Antibody Fv design against an Enterobacterales head decoration protein

Target, head decoration protein: MSEEVLTYFQPLGDSDPVYTARGAADLSAATPALTPLMLNETGKLVAWDGTKAGTAVGLLALSVADSATQVTYFKSGSWRLEDIQWPHGVSDEHLKRNAFVGTALSVV

Starting Fv, with heavy and light chains each numbered sequentially: VH: QVQLQESGPGLVKPSQTLSLTCSFSGFSASDSQIGIGWIRQPSGKGLEWLAHIYYNGNTYYNPSLKSRLTISKDTSKNQVSLKITSVTAADTAVYFCARSYIYNTELYSWGQGTLVTVSS VL: DIQMTQSTSSLSASVGDRVTITCRASQSIKNYLNWYQQKPGKAVKLLIYWASELRSGVPSRFSGSGSGTDYTLTISSLQQEDFATYFCQQDKSDPLTFGQGTKLEIK

Structure prediction before any mutation:
């Protein structure tokens, strides 16, 4: 027998609201959509460096072709681990899944 | 204007340590997100990735060569160095350094390469 | 390791031709695929990243396509300066790996 309640509620991550914002950025190279972002020392959005869990603050919503001083980014939602553009050398699944701990973003 | 230039010994005897230096300008090794990679190309053959080092000091190595490789940086000199121990003729190649960002592993800017020959 | 295969090592074409160069990965690389141009005596040049994104300053006659394991680089109208060797490269996982290259010779 199917588990109808669990199947019906499977989209709990899918039903999470997705909010966007614009923010000041310091991106100096082409950057794909769904790159994790963090704040640098001057409070501007840069690509997340992958060094510590819980330090990513958003996901880049629109790709950047060359550079950007302002970006649109996602503040919330459930995002599949395989769809996110992770930085080089970050292979630890727990680091990735916990990158956004403390925000309204989930990695599923 | 971004520029990278490799320098090395040209000729190295087997069993010795090969030392290479990447000198660059137009950016700093301490700039946020910056990485420098090393790639080699034996004559008439394909490209082989060797190692990367990033602005925060993190290093990544090709597993097939990891026991013989050491990558390091000197931020004050804007230089990155690669050492390869116990070289053999199989290490004869043109050696390139190239710039990437940690979130974009594509190699945006390359040096022109330096030939290293391992020969008795 | 993810192996990258360029089955054609050498390709001859004339100025004005449409040229395609293919690249196959041993497993899905989900568009983590870059294309480079190498000419003798010159620095290697990035053309395409993320399978299909054209690097700024690269002529629009270059394009990339594909998905999963199969990728192509296309030059829509070959020019004299396009004589070079072309490499694909995956950056989905370490070690970063390259195809063996396709040398494009102009008749």
């Amino acid at each position: 027998m199917s588990e109808e309640v669990l199947t019906y509620f499977q989209p709990l991550g899918d039903s999470d609201p997705v909010y966007t914002a614009r923010g000041a950025a310091d991106l100096s190279a082409a950057t794909p959509a769904l790159t994790p972002l963090m704040l640098n020392e001057t409070g501007k959005l840069v690509a997340w460096d992958g060094t510590k869990a819980g330090t990513a603050v958003g996901l880049l919503a629109l790709s950047v072709a060359d550079s950007a001083t302002q970006v649109t980014y996602f503040k919330s939602g459930s995002w599949r681990l395989e769809d996110i553009q992770w930085p080089h050398g970050v292979s630890d699944e727990h680091l990735k899944r916990n990158a956004f701990v403390g925000t309204a973003l989930s990695v599923v | 204007q971004v520029q990278l230039q490799e320098s090395g010994p040209g000729l190295v005897k087997p069993s010795q340590t090969l030392s290479l230096t990447c000198s660059f300008s137009g950016f700093s090794a301490s700039d946020s997100q910056i990485g420098i990679g090393w790639i080699r190309q034996p004559s008439g053959k394909g490209l082989e990735w060797l190692a990367h080092i990033y602005y925060n000091g993190n290093t990544y190595y090709n597993p097939s060569l990891k026991s013989r490789l050491t990558i390091s940086k000197d931020t004050s000199k804007n230089q990155v160095s690669l050492k390869i121990t116990s070289v053999t003729a199989a290490d004869t190649a043109v050696y390139f350094c190239a710039r990437s960002y940690i979130y974009n592993t594509e190699l945006y800017s390359w040096g022109q390469g330096t030939l290293v020959t391992v020969s008795s | 390791d993810i192996q990258m295969t360029q089955s054609t090592s050498s390709l001859s074409a004339s100025v004005g031709d449409r040229v395609t160069i293919t690249c196959r990965a041993s497993q899905s690389i989900k568009n983590y695929l870059n294309w480079y141009q190498q000419k003798p005596g010159k620095a290697v040049k990035l053309l395409i990243y993320w399978a299909s994104e054209l690097r700024s300053g690269v002529p629009s006659r270059f394009s990339g396509s594909g998905s999963g394991t199969d990728y192509t680089l296309t030059i829509s109208s070959l020019q004299q300066e396009d004589f070079a060797t072309y490499f694909c490269q995956q950056d989905k996982s370490d070690p970063l790996t390259f195809g063996q290259g396709t040398k494009l010779e102009i008749k």

Nothing here was measured; all structures and outcomes are computed predictions.

Round 1. Heavy Y101G reduced predicted target engagement relative to the starting design. This CDR-H3 tyrosine had rested against target A29, and with glycine the complex could not be placed reliably. Losing the ring probably removed a contact surface and loosened the loop. The starting design remained the current lead.

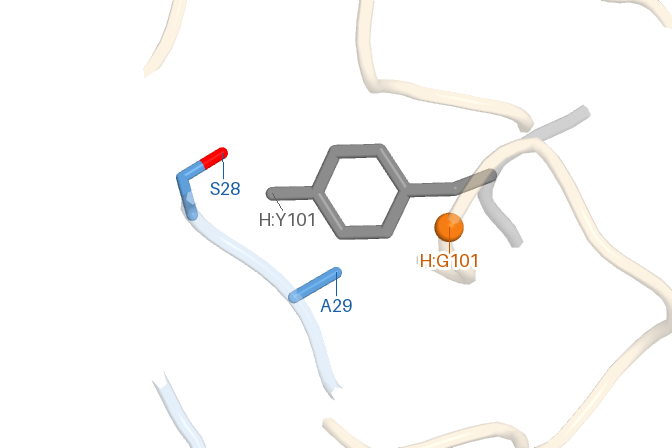
Heavy Y101G near target S28 and A29, with the old side chain gray, the new one orange and target residues blue. These views use one predicted model apiece and draw its polar contacts as dashes; the text goes by what most predictions agree on, which may be fewer bonds.

Round 2. Light Y32L/D94S left the modelled complex about as stable as before. Light Y32 in CDR-L1 had hydrogen-bonded to target Q85, and light D94 in CDR-L3 to target H88; their replacements only grazed those partners. New heavy-chain contacts with target A29, V46 and D49 may have compensated. Neither swap was kept.

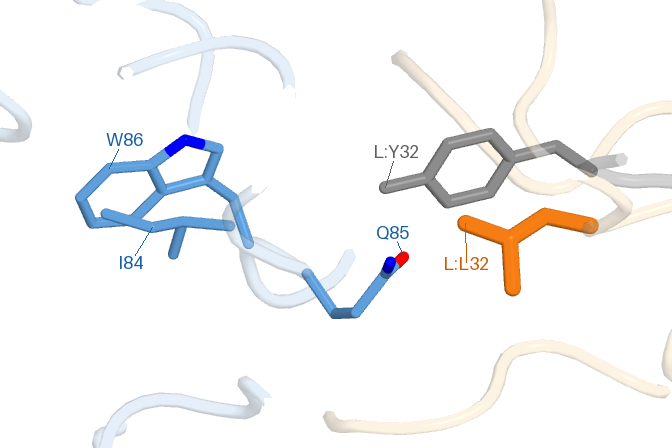
Light Y32L beside target I84, Q85 and W86.

Round 3. Light S93D probably made no real difference to predicted affinity. Neither side chain at this CDR-L3 position held a steady contact with the target, although neighboring light D94 gained packing against target H88. The swap was set aside.

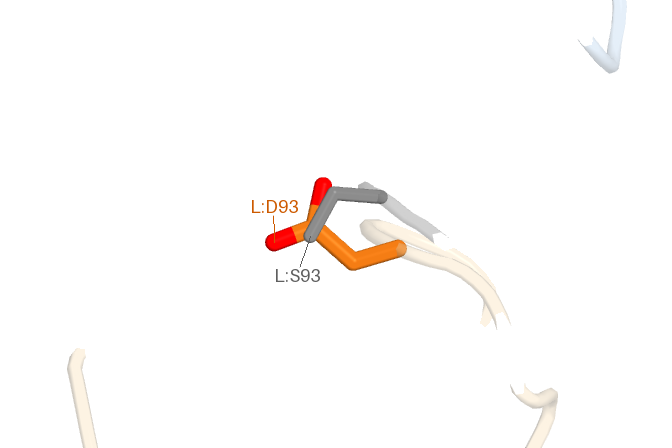
Light S93D, with no target residue close enough to draw.

Round 4. Heavy S100T pushed predicted binding upward and entered the current lead. Neither residue at this CDR-H3 position engaged the target consistently. Light D94 gained packing against target H88, but that had brought no benefit in round 3, so the contacts did not explain the gain. Branched threonine may have steadied the loop.

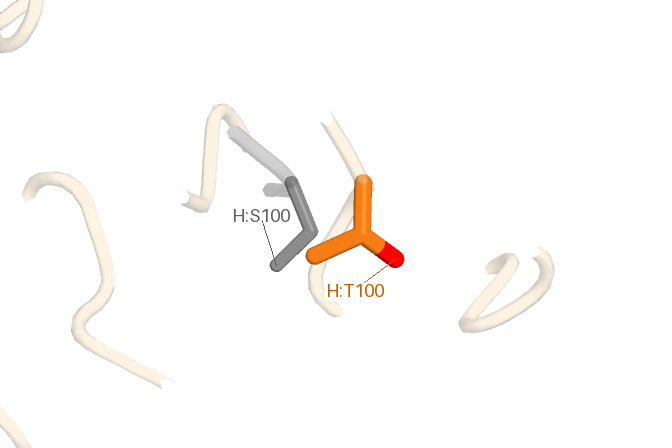
Heavy S100T, with no target residue within drawing range.

Round 5. With heavy T105N, binding was predicted to be severely compromised. The CDR-H3 threonine had packed against target H88, and the variant gave no dependable pose to inspect. Asparagine may have fitted poorly among the neighbors it had in this design. The swap was dropped.

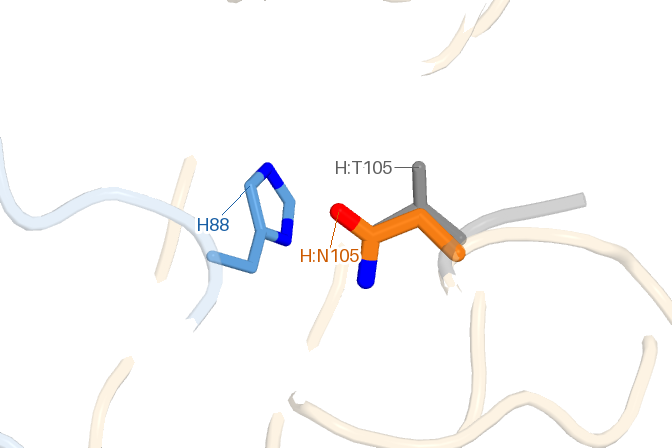
Heavy T105N next to target H88.

Round 6. Heavy D31T produced predicted binding equivalent to the current lead's and was not kept. Both side chains at this CDR-H1 position only brushed target S28, suggesting that the charge mattered little there. Added packing between light W50 and target A30 brought no evident advantage.

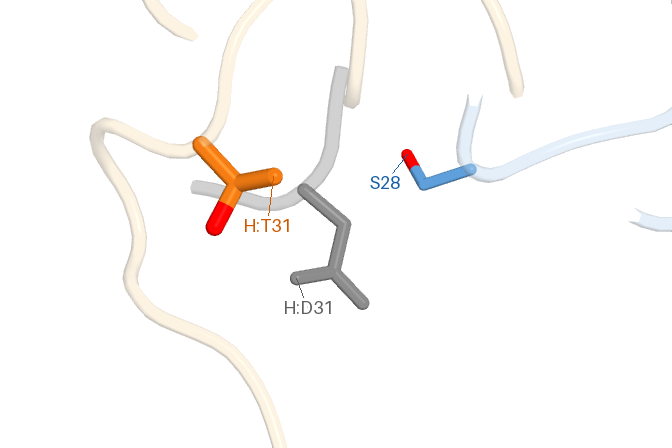
Heavy D31T next to target S28.

Round 7. Heavy S32D/N58R/Y103F sharply reduced predicted engagement and was discarded. The backbone of heavy S32 had hydrogen-bonded to target S28, while heavy N58 in CDR-H2 had skimmed target T51. Heavy Y103 in CDR-H3 had nestled among target T35, P36, A47, Q85, W86 and P87, bonding to the target W48 backbone. Phenylalanine lacks the hydroxyl for such a bond, but with two added charges and no reliable pose, no single swap could be blamed.

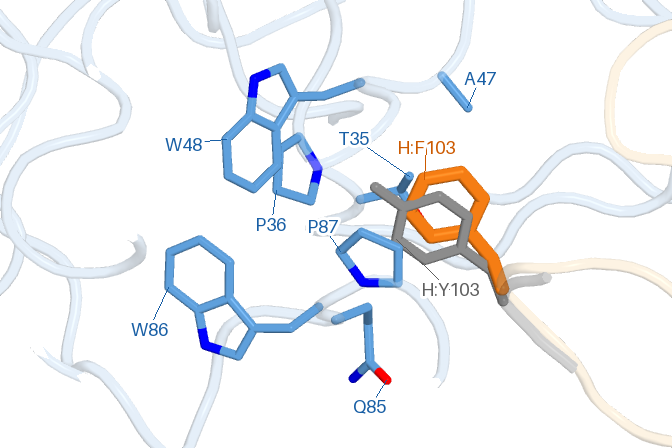
Heavy Y103F among target T35, P36, A47, W48 and Q85 to P87.

Round 8. Heavy Q33Y strongly destabilized the modelled complex and was dropped. In the current lead, this CDR-H1 glutamine lay against target A47. Tyrosine yielded no trustworthy arrangement, possibly because its rigid ring was too bulky for the space.

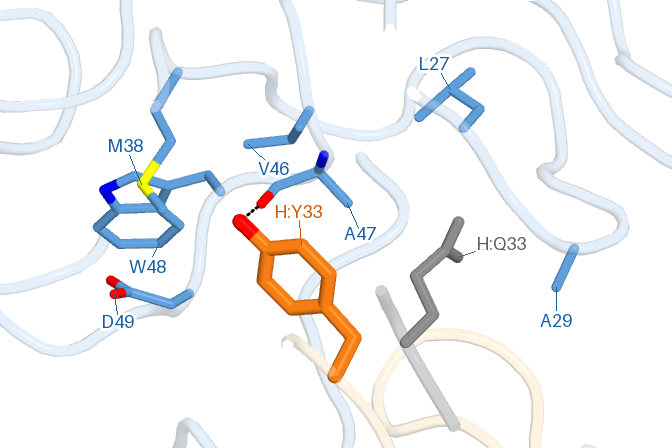
Heavy Q33Y near target L27, A29, M38 and V46 to D49.

Round 9. Heavy Q33N read as a large gain in predicted affinity and was carried forward. Asparagine kept the packing against target A47 and hydrogen-bonded to its backbone, a bond that glutamine had made at the start but no longer showed. Heavy Y108 also gained packing against target A29. Together with round 8, this suggested that a compact amide suited the site better than a longer one or a ring.

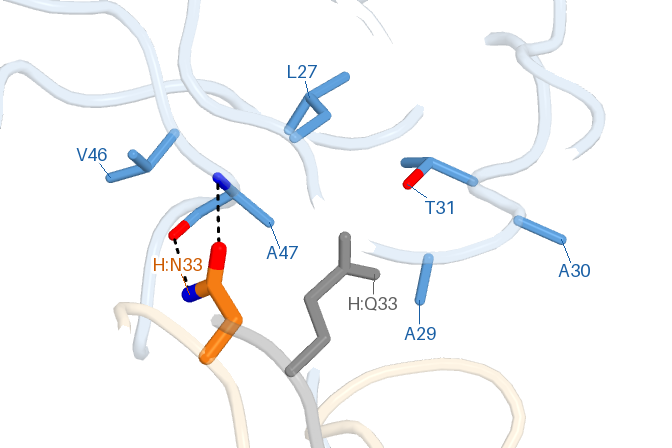
Heavy Q33N near target L27, A29, V46 and A47.

Round 10. Heavy Y54F/Y108K drove predicted binding steeply downward and was rejected. In CDR-H2, heavy F54 still packed against target H88 but lost the tyrosine's hydrogen bond. In CDR-H3, heavy K108 gave up packing on target A29 for glancing contacts with target S28 and D66. Either loss, or both, could have been responsible.

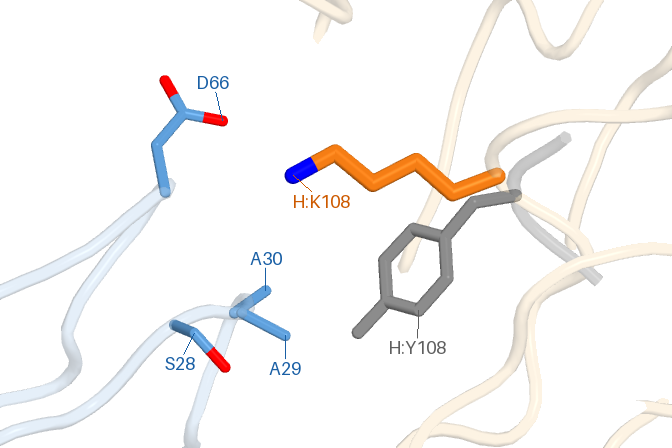
Heavy Y108K near target S28, A29, A30 and D66.

Round 11. With heavy Y101F, binding was expected to be badly compromised, and tyrosine was retained. The new ring lay against target S28 and A29 but lost both packing and a hydrogen bond with target T31. Heavy Y103 also traded its contacts with target T35, P36 and W48 for target A29 and T31. The heavy Y101 hydroxyl therefore seemed to help position the wider loop.

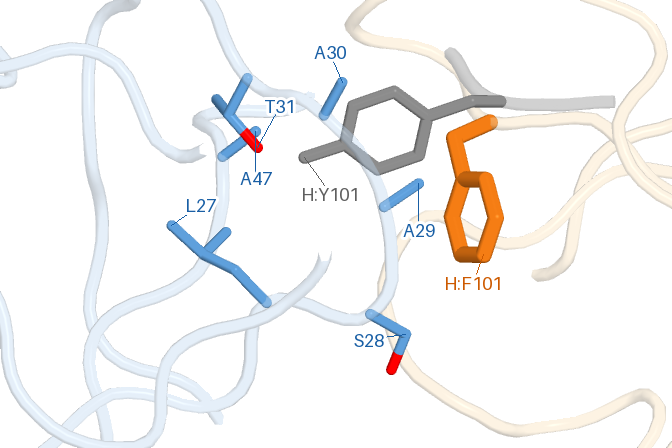
Heavy Y101F beside target L27 to T31 and A47.

Round 12. Heavy N58R/R99M produced much looser predicted binding than the current lead and was discarded. Heavy N58 and R99 had only grazed target T51 and S28, respectively, yet the variant had no reliable pose. Such slight contacts did not explain the loss, and the two swaps could not be separated.

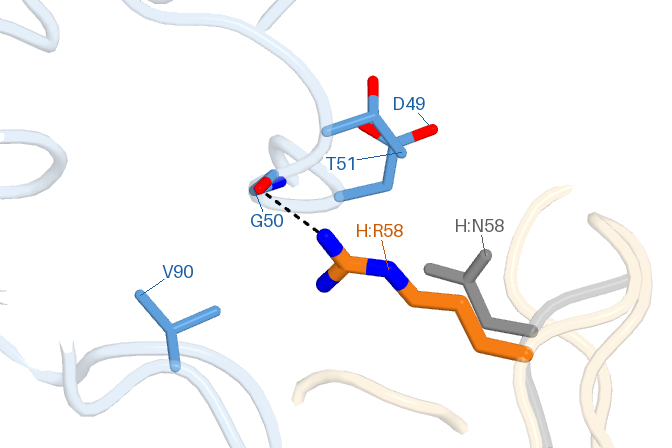
Heavy N58R near target D49, G50, T51 and V90.

Round 13. Heavy Y55M reduced predicted engagement and was not kept. The CDR-H2 tyrosine had packed against target D49 and hydrogen-bonded to it, whereas methionine, which has no hydroxyl to offer a carboxylate, made no lasting contact. Other contacts shifted both ways, and gains such as a bond from heavy D31 to target S28 apparently did not compensate.

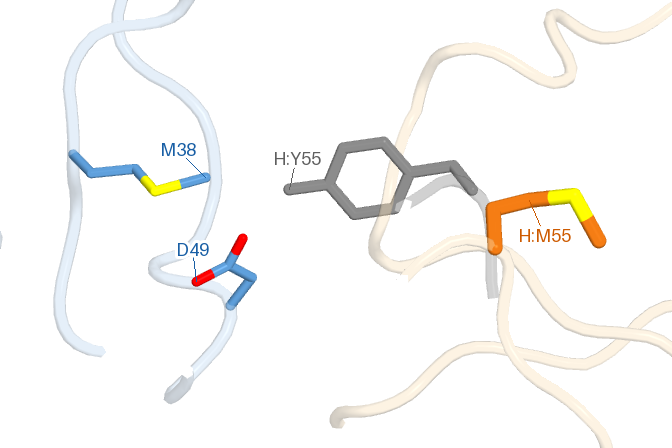
Heavy Y55M near target M38 and D49.

Round 14. Heavy R99L greatly destabilized the computed complex and was dropped. Only a faint contact with target S28 was lost directly, but heavy Y101 also let go of target T31, and heavy Y103 exchanged target P36 for T31. The arginine, at the base of CDR-H3, probably supported the shape that presented both tyrosines.

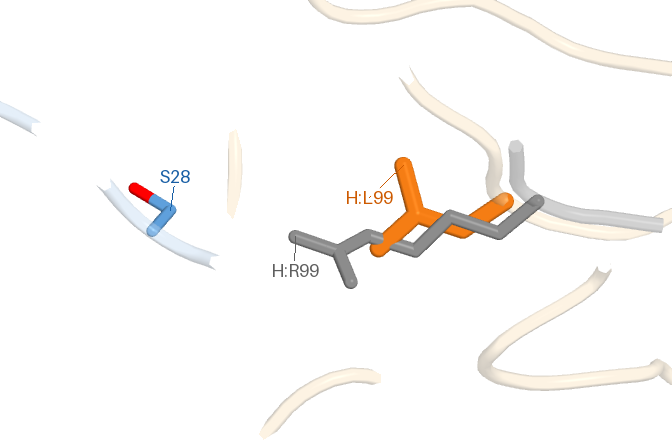
Heavy R99L next to target S28.

Round 15. Heavy Y101T read as a large loss in predicted affinity and was rejected. Threonine scarcely reached target A29 and missed target T31. Heavy Y55 and I102 lost packing against target D49, as did heavy Y103 against target P36. With glycine and phenylalanine also unfavorable, the position appeared to need both the ring's reach and the hydroxyl at its tip.

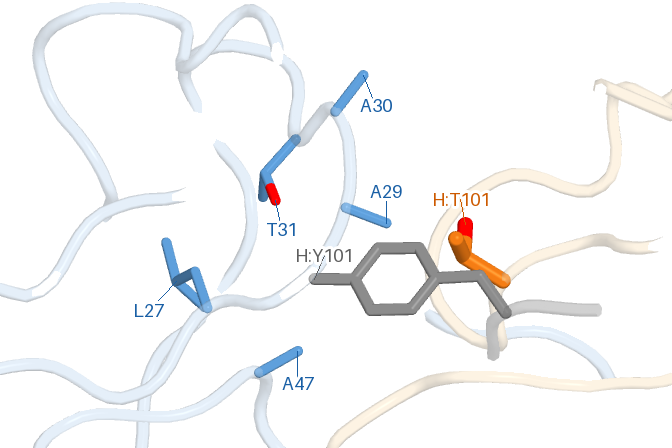
Heavy Y101T near target L27, A29 to T31 and A47.

Round 16. Heavy I102Q with light Y32F/S93D pushed predicted binding upward, and all three swaps joined the current lead. In CDR-H3, heavy Q102 kept the packing against target D49 and the main-chain bond with target H88. It lost packing on target P87 but added a hydrogen bond to the target D49 backbone, which isoleucine's side chain cannot make. Light F32 lost the bond to target Q85, light D93 made no steady contact, and heavy R99 gained a bond to the target S28 backbone. The new amide was a plausible contributor, though it was never tested alone.

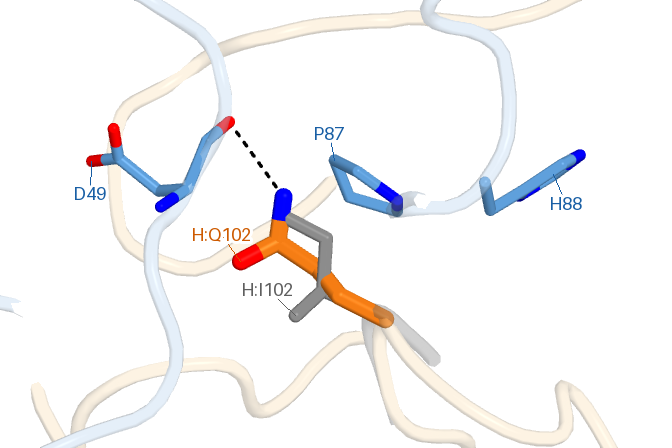
Heavy I102Q beside target D49, P87 and H88.

Round 17. With heavy Y60V/T105N, binding was predicted to improve, and both swaps were kept. The smaller heavy V60 in CDR-H2 still packed against target H88 and G89, while heavy N105 kept its packing on target H88 and added a hydrogen bond. Heavy N56 gained a bond to target T51 and heavy Q102 packed against target P87, although heavy R99 lost its bond to target S28. The same asparagine had fared very poorly in round 5. Valine may have made room for it, or the swaps adopted in between may have changed its surroundings.

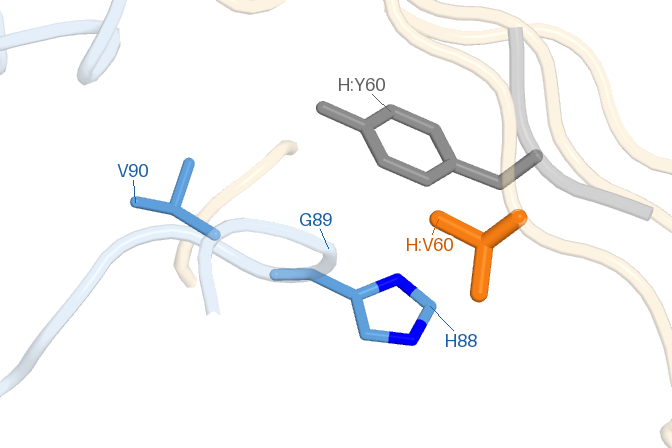
Heavy Y60V beside target H88, G89 and V90.

The best design overall came from round 17 and carried heavy Q33N/Y60V/S100T/I102Q/T105N and light Y32F/S93D. It was predicted to bind far better than the start, with a confidently modelled interface.

Final Fv: VH: QVQLQESGPGLVKPSQTLSLTCSFSGFSASDSNIGIGWIRQPSGKGLEWLAHIYYNGNTVYNPSLKSRLTISKDTSKNQVSLKITSVTAADTAVYFCARTYQYNNELYSWGQGTLVTVSS VL: DIQMTQSTSSLSASVGDRVTITCRASQSIKNFLNWYQQKPGKAVKLLIYWASELRSGVPSRFSGSGSGTDYTLTISSLQQEDFATYFCQQDKDDPLTFGQGTKLEIK

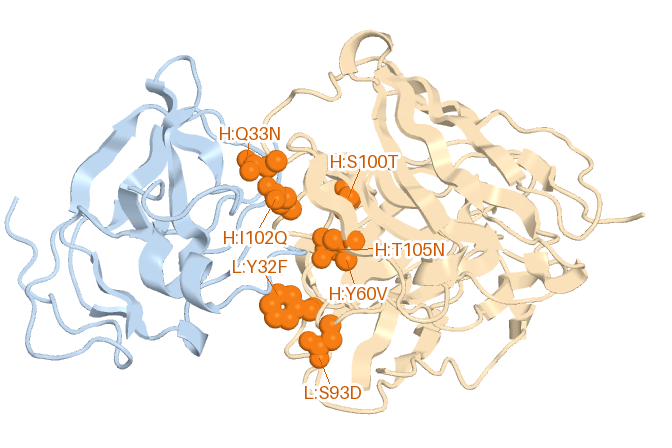
The final complex, with the target pale blue, the binder pale orange and side chains that differ from the start as orange spheres.

The predictions favored a binder built around heavy-chain tyrosines that both packed and hydrogen-bonded: Y101 at target A29 and T31, Y55 at target D49, Y54 at target H88, and Y103 across the patch around target P36, W48 and W86. Only the first two were tested individually. Amides that reached the target backbone also featured, most clearly heavy N33 at target A47 and, in combination, heavy Q102 at target D49. Target H88 was further enclosed by heavy W49, H52, V60 and N105 and light D94, while aromatic light Y49 and W50 covered the region of target A30 to P32. Threonine at heavy 100 and arginine at heavy 99 were preferred despite little direct contact. The predictions argued against a bulky ring at heavy 33, replacing heavy Y55, R99 or Y101, and introducing heavy N105 without the swaps that accompanied it in the final design.